# Substitutions in a minibinder against Rhodothermus cytochrome c

The target was cytochrome c class I from Rhodothermus.

Target sequence: MRTLQVVLLGLAVLAACRSEGQTPSASSEDQVLQLGRRVFQNYCATCHQPNGQGVPGIYPPLTPNEWVQGDKGRLIRLVLHGAQGEMKVGEEVYNNVMTAHDFLTDEQIAAVLTFIRQNFGNQADPVTPEEVAAVRAASRQQGPWDPAVLWEQTGIPQGGD

Starting binder sequence: DLEELYKSMPKQEKLQFLVQLILTGIIDLEKEPEVAEKMIRLMRESGLSEEAIRKFRKFVEWYKEKLREENQ

Co-folded model of the target and the binder:
Amino acid sequence: MRTLQVVLLGLAVLAACRSEGQTPSASSEDQVLQLGRRVFQNYCATCHQPNGQGVPGIYPPLTPNEWVQGDKGRLIRLVLHGAQGEMKVGEEVYNNVMTAHDFLTDEQIAAVLTFIRQNFGNQADPVTPEEVAAVRAASRQQGPWDPAVLWEQTGIPQGGD
Amino acid sequence: DLEELYKSMPKQEKLQFLVQLILTGIIDLEKEPEVAEKMIRLMRESGLSEEAIRKFRKFVEWYKEKLREENQ
Repeated sequence: MRTLQVVLLGLAVLAACRSEGQTPSASSEDQVLQLGRRVFQNYCATCHQPNGQGVPGIYPPLTPNEWVQGDKGRLIRLVLHGAQGEMKVGEEVYNNVMTAHDFLTDEQIAAVLTFIRQNFGNQADPVTPEEVAAVRAASRQQGPWDPAVLWEQTGIPQGGD
Repeated sequence: DLEELYKSMPKQEKLQFLVQLILTGIIDLEKEPEVAEKMIRLMRESGLSEEAIRKFRKFVEWYKEKLREENQ
């Protein structure tokens, strides 16, 4: 308990000592993207490939498309619970299994989705751990999504907010 | 063995499994050039659609081209 307060006070002291030329939000964004890249490499790149191109006809690309740059709530649901069935991404149709990643923390999912949404040619707003937590709480569904059903599952639940 | 594992898994996972064996390097297409046709025979014998087989053939060609680019 006192360790957390000391850490917060330590951060405030460091910020005060260097605040003239520094912004904590820029450092925070770099840490999120570094975590996101590590999570991507460990859990996503085997299928989507390190460059995010996917595998033609097998695994969809993470380059700009309606899933990656679209509704954050839908994307969070996709990563948490996976999908099985026909899924159109751009002009291509995919029909393979994406397994659930609900064993990842809200911070890890937020970081990897932010990384994806800001890499491979994408420029979309970040995903926060709070958004992931809200979707996780509201979507404790079993088994993988049917992509046609998932497409309609939009938005970040507002129940705890 | 890998063939026994392939035969035991659900049909909808079989294509991904074969793709992963090649992507991870467990099966080396340069050392075993005939293995892709053996995999296609296994896919047909296990009842995968011609669409799935066509996707696998496209993957193999894409992968071979990727290897050529990396060797240059």

All structures and binding outcomes described here came from computational prediction, and none was measured.

## p.Phe59Leu/p.Lys66Leu

The first mutant changed two residues in binder helix 4: Phe59, which rested against target Val55, and Lys66, which hydrogen-bonded to target Gln49. The result was a large predicted loss, and the starting design remained the current lead. The mutant could not be placed reliably on the target. Losing the aromatic ring, the hydrogen bond or both may have been responsible.

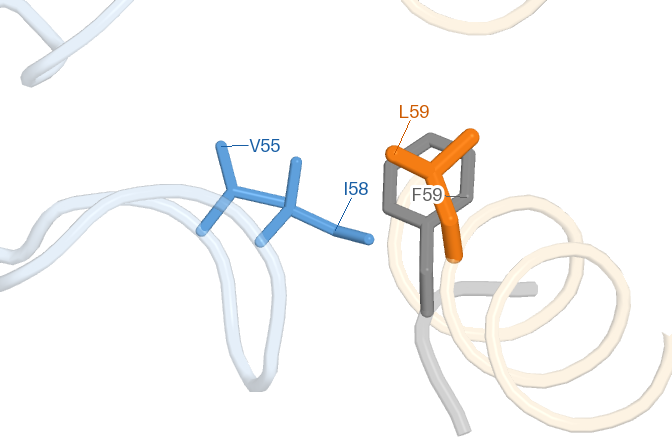
Binder p.Phe59Leu is shown near target Val55 and Ile58, with the old side chain gray, the new one orange and target residues blue. Dashes in these pictures mark polar contacts in a single prediction; the text follows the consensus of the predictions, so the two can differ.

## p.Gln16Arg/p.Lys55His

Binder Gln16, in helix 2, lay against target Tyr59, Asn96 and Val97, hydrogen-bonding to Tyr59 and the Val97 backbone. Binder Lys55, in helix 4, hydrogen-bonded to the backbone of target Val93. The mutant came out far behind in the prediction, with no dependable binding arrangement. Arginine may have been too long for its site, or histidine too short to reach the backbone.

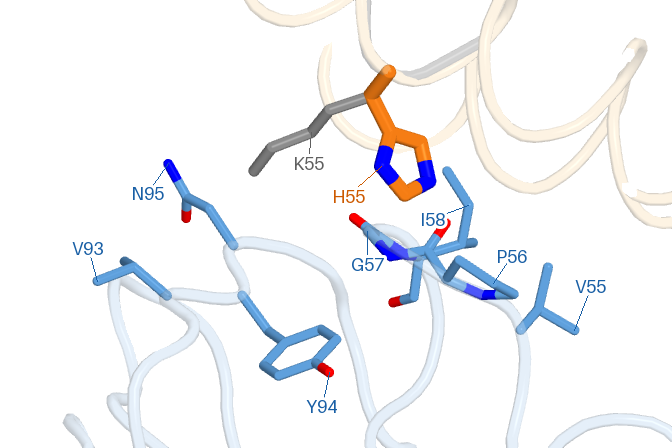
Binder p.Lys55His is overlaid on the earlier design's pose, near target Gly57, Ile58 and Val93.

## p.Leu5Ala/p.Leu67Lys

Neither Leu5 in binder helix 1 nor Leu67 in helix 4 touched the target consistently. This mutant was superior by the score and became the current lead. The new residues also stayed off the interface, although binder Trp62 gained packing against target Gln49. The benefit was probably indirect and could not be assigned to either substitution.

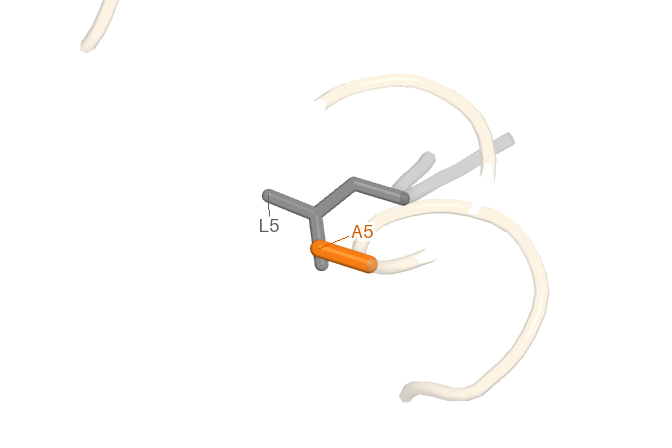
Binder p.Leu5Ala is shown with no target residue close enough to draw.

## p.Gln12Gly/p.Leu23Phe

In binder helix 2, Gln12 grazed target Gln84 and Asn96, while Leu23 brushed target Thr46, Gln49, Val55 and Tyr59. The pair was expected to hurt binding badly, and no trustworthy complex emerged. Glycine may have loosened the helix, or phenylalanine may have crowded the target surface.

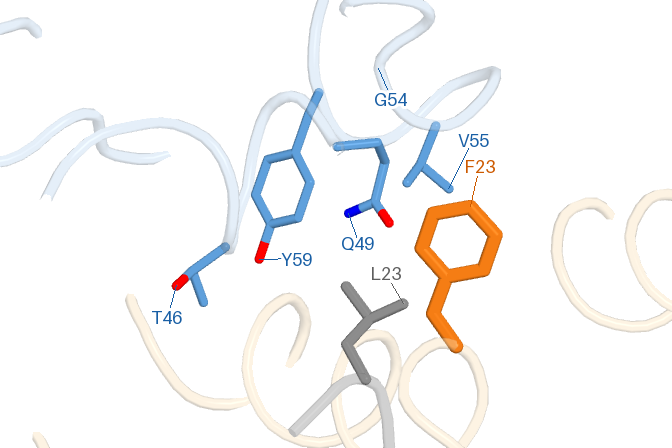
Binder p.Leu23Phe appears beside target Thr46, Gln49, Val55 and Tyr59.

## p.Leu15Gly

Leu15, in binder helix 2, packed against target Ile58. Removing its side chain gave a predicted loss. Gly15 kept no steady contact, suggesting that hydrophobic packing on Ile58 mattered, although glycine's flexibility could also have weakened the helix.

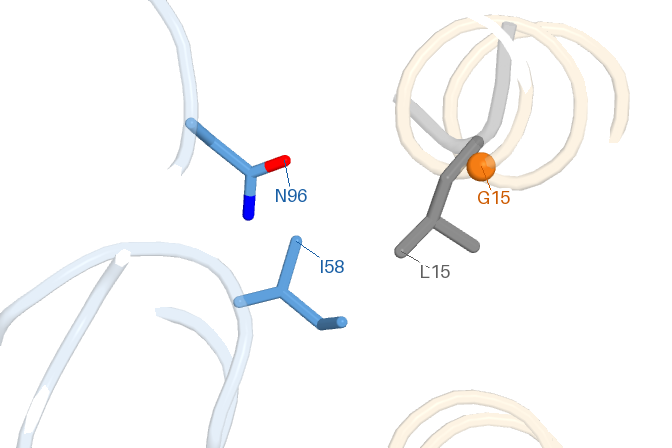
Binder p.Leu15Gly is shown with target Ile58 and Asn96.

## p.Lys55Phe

In the current lead, binder Lys55 only skimmed target Gly57, Ile58 and Val93. The phenylalanine mutant was far inferior by the score, and its position on the target was uncertain. Even a lightly engaged position could therefore be sensitive, perhaps because a rigid ring did not fit where a flexible, charged chain had.

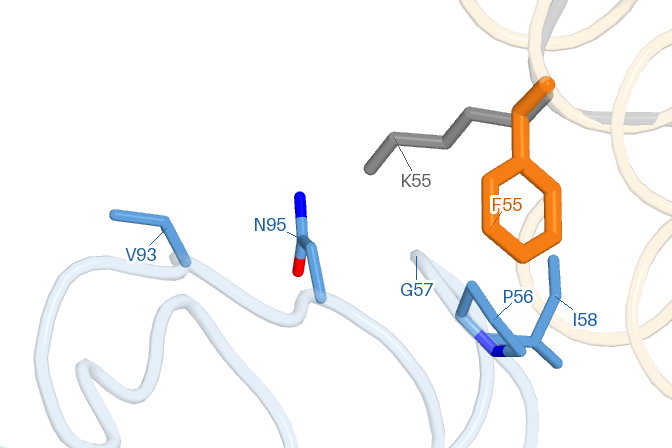
Binder p.Lys55Phe is laid onto the earlier design's pose, beside target Gly57, Ile58 and Val93.

## p.Gln16Leu/p.Gln20Arg

Binder Gln16 contacted target Tyr59, Asn96 and Val97 and hydrogen-bonded to the Val97 backbone. One turn along helix 2, Gln20 hydrogen-bonded to target Tyr59. The mutant came out behind in the prediction. Leu16 still met Tyr59 and Asn96 but lost Val97, and Arg20 only grazed Tyr59. Leucine's side chain cannot form hydrogen bonds, a plausible cost, though the two substitutions were not separated.

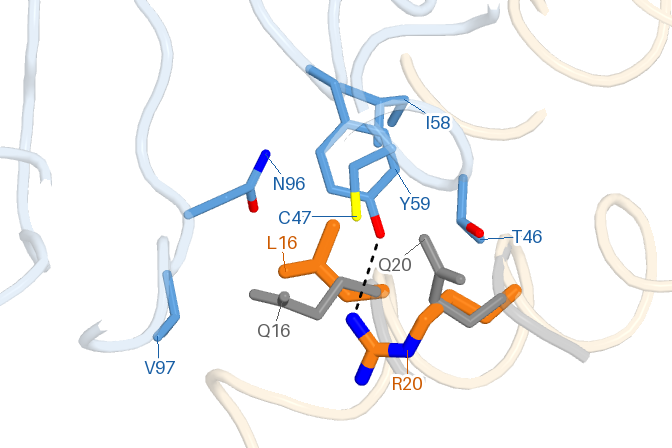
Binder p.Gln16Leu/p.Gln20Arg is shown with target Tyr59, Asn96 and Val97.

## p.Gln12Asn/p.Gln20Leu

Binder Gln12 lightly touched target Gln84 and Asn96, and binder Gln20 made its hydrogen bond to target Tyr59. Replacing both produced a predicted gain, and this mutant became the current lead. Asn12 hydrogen-bonded to Gln84, while Leu20 packed against Tyr59. The shorter amide may have been better placed, and leucine may have suited the tyrosine ring; either could have supplied the gain.

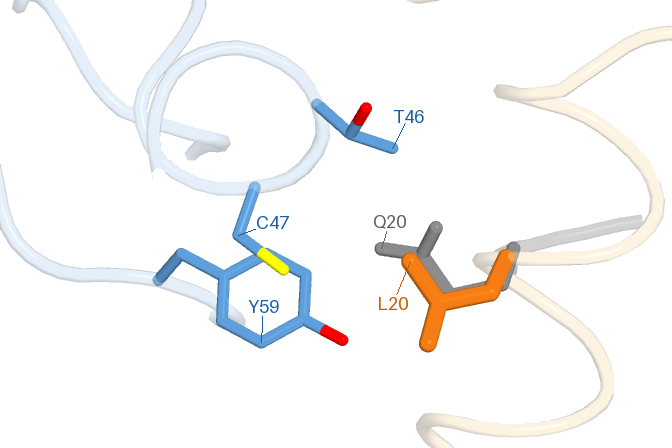
Binder p.Gln20Leu appears with target Thr46, Cys47 and Tyr59.

## p.Asn12Gln/p.Glu13Leu

Binder Asn12 hydrogen-bonded to target Gln84, and its helix 2 neighbor Glu13 brushed target Val97. The mutant finished about level in the prediction and was not kept. Gln12 rested against Gln84 without the hydrogen bond, and Leu13 packed against Val97. Added packing may have offset the lost bond, or neither change mattered much.

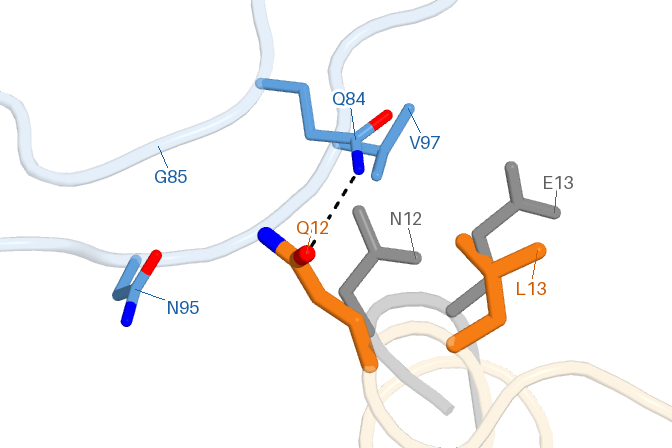
Binder p.Asn12Gln/p.Glu13Leu is shown near target Gln84 and Val97.

## p.Leu15Ala/p.Val19Glu

Leu15 and Val19, a turn apart in binder helix 2, both pressed against target Ile58. A large predicted loss followed their replacement. Ala15 made no steady contact, and Glu19 hydrogen-bonded to target Tyr59 instead of covering Ile58. Binder Leu20 also lost its packing on target Tyr59, as did binder Phe59 on target Val55. A new hydrogen bond apparently could not repay the disruption of this hydrophobic patch.

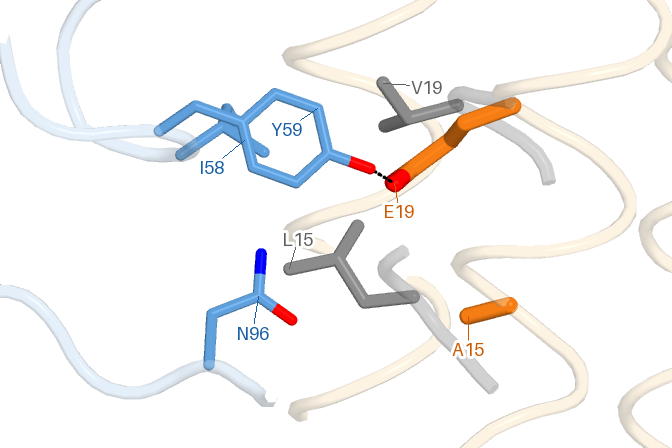
Binder p.Leu15Ala/p.Val19Glu appears with target Ile58, Tyr59 and Asn96.

## p.Leu15Tyr/p.Phe59Met

Binder Leu15 sat against target Ile58, and binder Phe59 against target Val55. By the score, this mutant was far inferior. Both contacts survived, with Tyr15 also reaching target Asn96 and Met59 reaching Ile58. Target Tyr59 gained a hydrogen bond from binder Gln16 and packing from Leu23, but lost Leu20. These contacts did not readily explain the loss, a reminder that more contact need not mean a better fit.

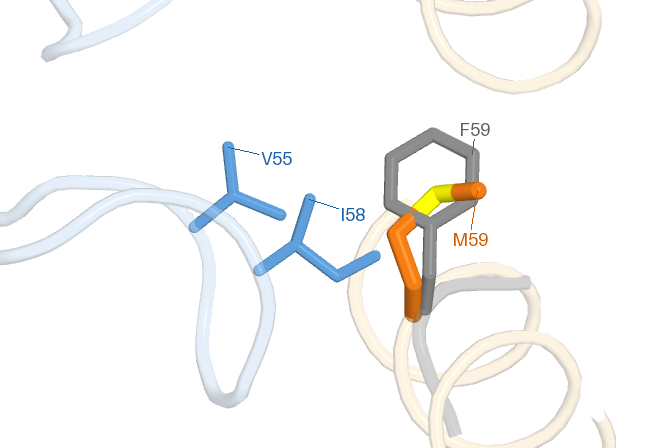
Binder p.Phe59Met is shown beside target Val55 and Ile58.

## p.Leu15Phe/p.Leu20Gln

Binder Leu15 and Leu20 packed against target Ile58 and Tyr59, respectively. Together, the substitutions were expected to hurt. Phe15 stayed on Ile58, which binder Phe59 now also touched, and Gln20 recovered its hydrogen bond to target Tyr59. The result fitted a preference for nonpolar packing at position 20, although the bulkier ring at 15 could equally have been the cause.

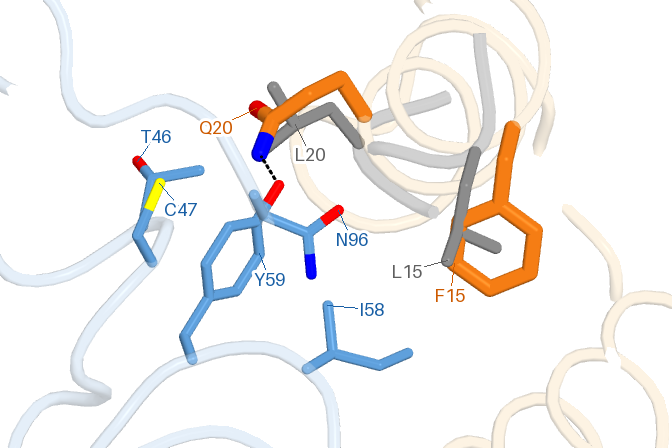
Binder p.Leu15Phe/p.Leu20Gln appears near target Ile58, Tyr59 and Asn96.

## p.Leu18Phe

Leu18 lay in binder helix 2 without any lasting target contact. The mutant came out ahead in the prediction and became the current lead. Phe18 had no steady contact either, so the interface offered no direct explanation. The larger ring may have improved packing within the binder and steadied this helix.

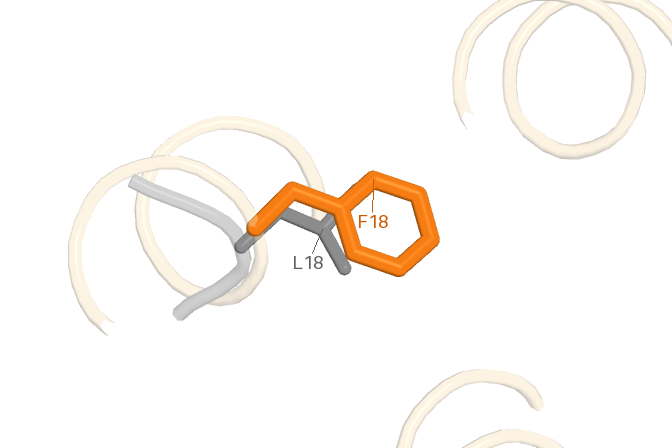
Binder p.Leu18Phe is shown with no target residue within drawing range.

## p.Arg44Lys

Arg44, in binder helix 3, had no consistent partner on the target. The prediction was essentially unchanged, and the current lead stood. Lys44 likewise stayed off the interface, where exchanging one positive side chain for another probably mattered little.

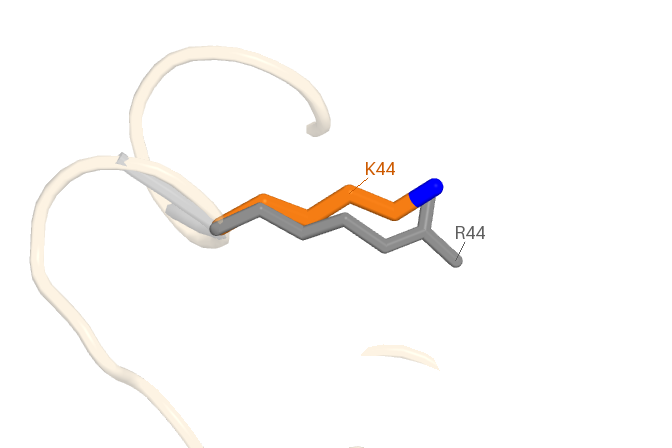
Binder p.Arg44Lys appears with no target residue near enough to include.

## p.Lys7Arg

Lys7, in binder helix 1, also lacked steady target contact. The mutant was comparable by the score and was not carried forward. Arg7 kept the charge and found no partner on the target, which likely accounted for the neutral result.

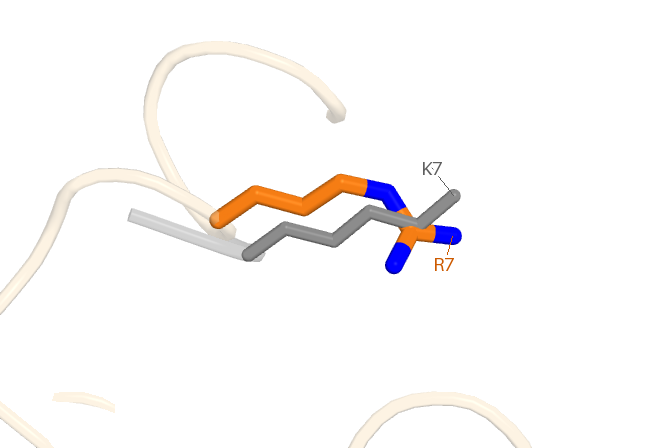
Binder p.Lys7Arg is shown without target residues, as none lay close enough.

## p.Leu15Thr/p.Lys66Ala

Binder Leu15 packed against target Ile58, while binder Lys66 by now only grazed target Gln49. The mutant fell far behind in the prediction. Thr15 merely brushed target Asn96, and Ala66 had no steady contact. Binder Gln16 gained packing on target Tyr59, but binder Glu13 lost it on target Val97. Short, polar threonine probably could not cover Ile58, though trimming Lys66 may have contributed.

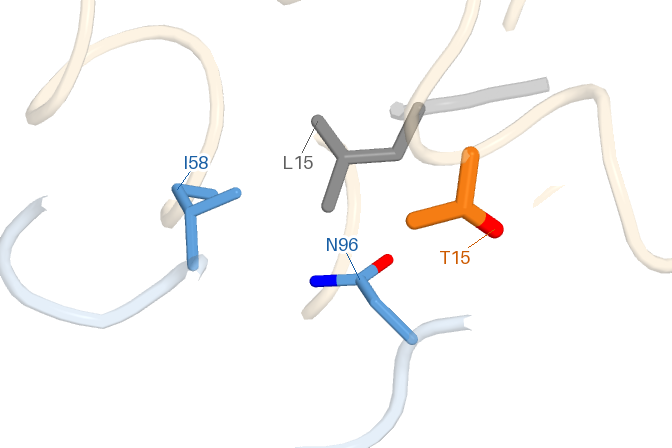
Binder p.Leu15Thr appears with target Ile58 and Asn96.

## p.Glu13Lys/p.Leu20Ser

In the current lead, binder Glu13 rested against target Val97 and binder Leu20 against target Tyr59. The outcome was a predicted loss. Lys13 preserved the Val97 contact, whereas Ser20 no longer engaged the target. Lost packing on the tyrosine was a likely reason, but the charge reversal at 13 could not be excluded.

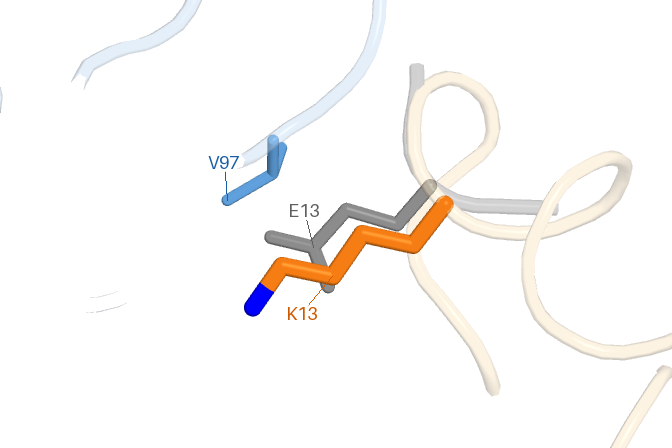
Binder p.Glu13Lys is shown beside target Val97.

## The final design and what the target wants

The best design carried p.Leu5Ala/p.Gln12Asn/p.Leu18Phe/p.Gln20Leu/p.Leu67Lys. It was far superior to the start by the score, and its interface was predicted with confidence.

Final binder sequence: DLEEAYKSMPKNEKLQFFVLLILTGIIDLEKEPEVAEKMIRLMRESGLSEEAIRKFRKFVEWYKEKKREENQ

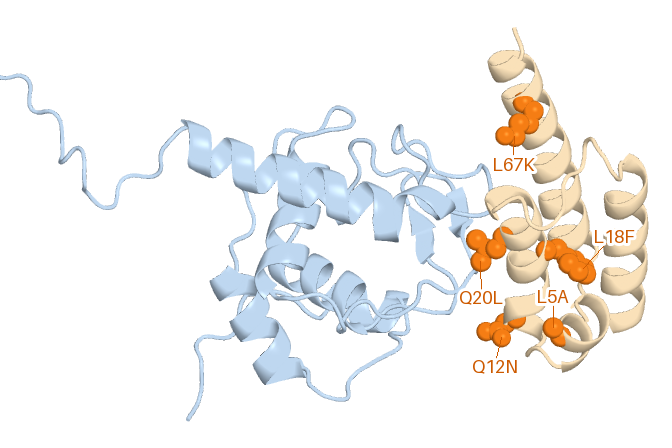
The final complex is shown with the target pale blue, the binder pale orange and side chains that differ from the start as orange spheres.

The predictions favored hydrophobic coverage of the target loop from Val55 to Tyr59. Binder helix 2 supplied aliphatic side chains: Leu15 and Val19 on target Ile58, and Leu20 on target Tyr59. Helix 4 supplied aromatic ones: Phe59 on target Val55, and Trp62, which was never varied, on target Gln49, Val55 and Pro56. Alongside them, binder Gln16 packed against target Asn96 and Val97 and offered its amide to the Val97 backbone. Binder position 13 seemed less demanding, since glutamate, leucine and lysine all reached Val97. Away from direct contact, phenylalanine was favored over leucine at binder position 18.

The clearest things to avoid in the binder were glycine at 15 and phenylalanine at 55, each predicted to hurt alone. Paired substitutions argued less directly against other replacements for Leu15, a charge at 19, polar residues at 20, glycine at 12 with phenylalanine at 23, and giving up Gln16, Phe59 or Lys66.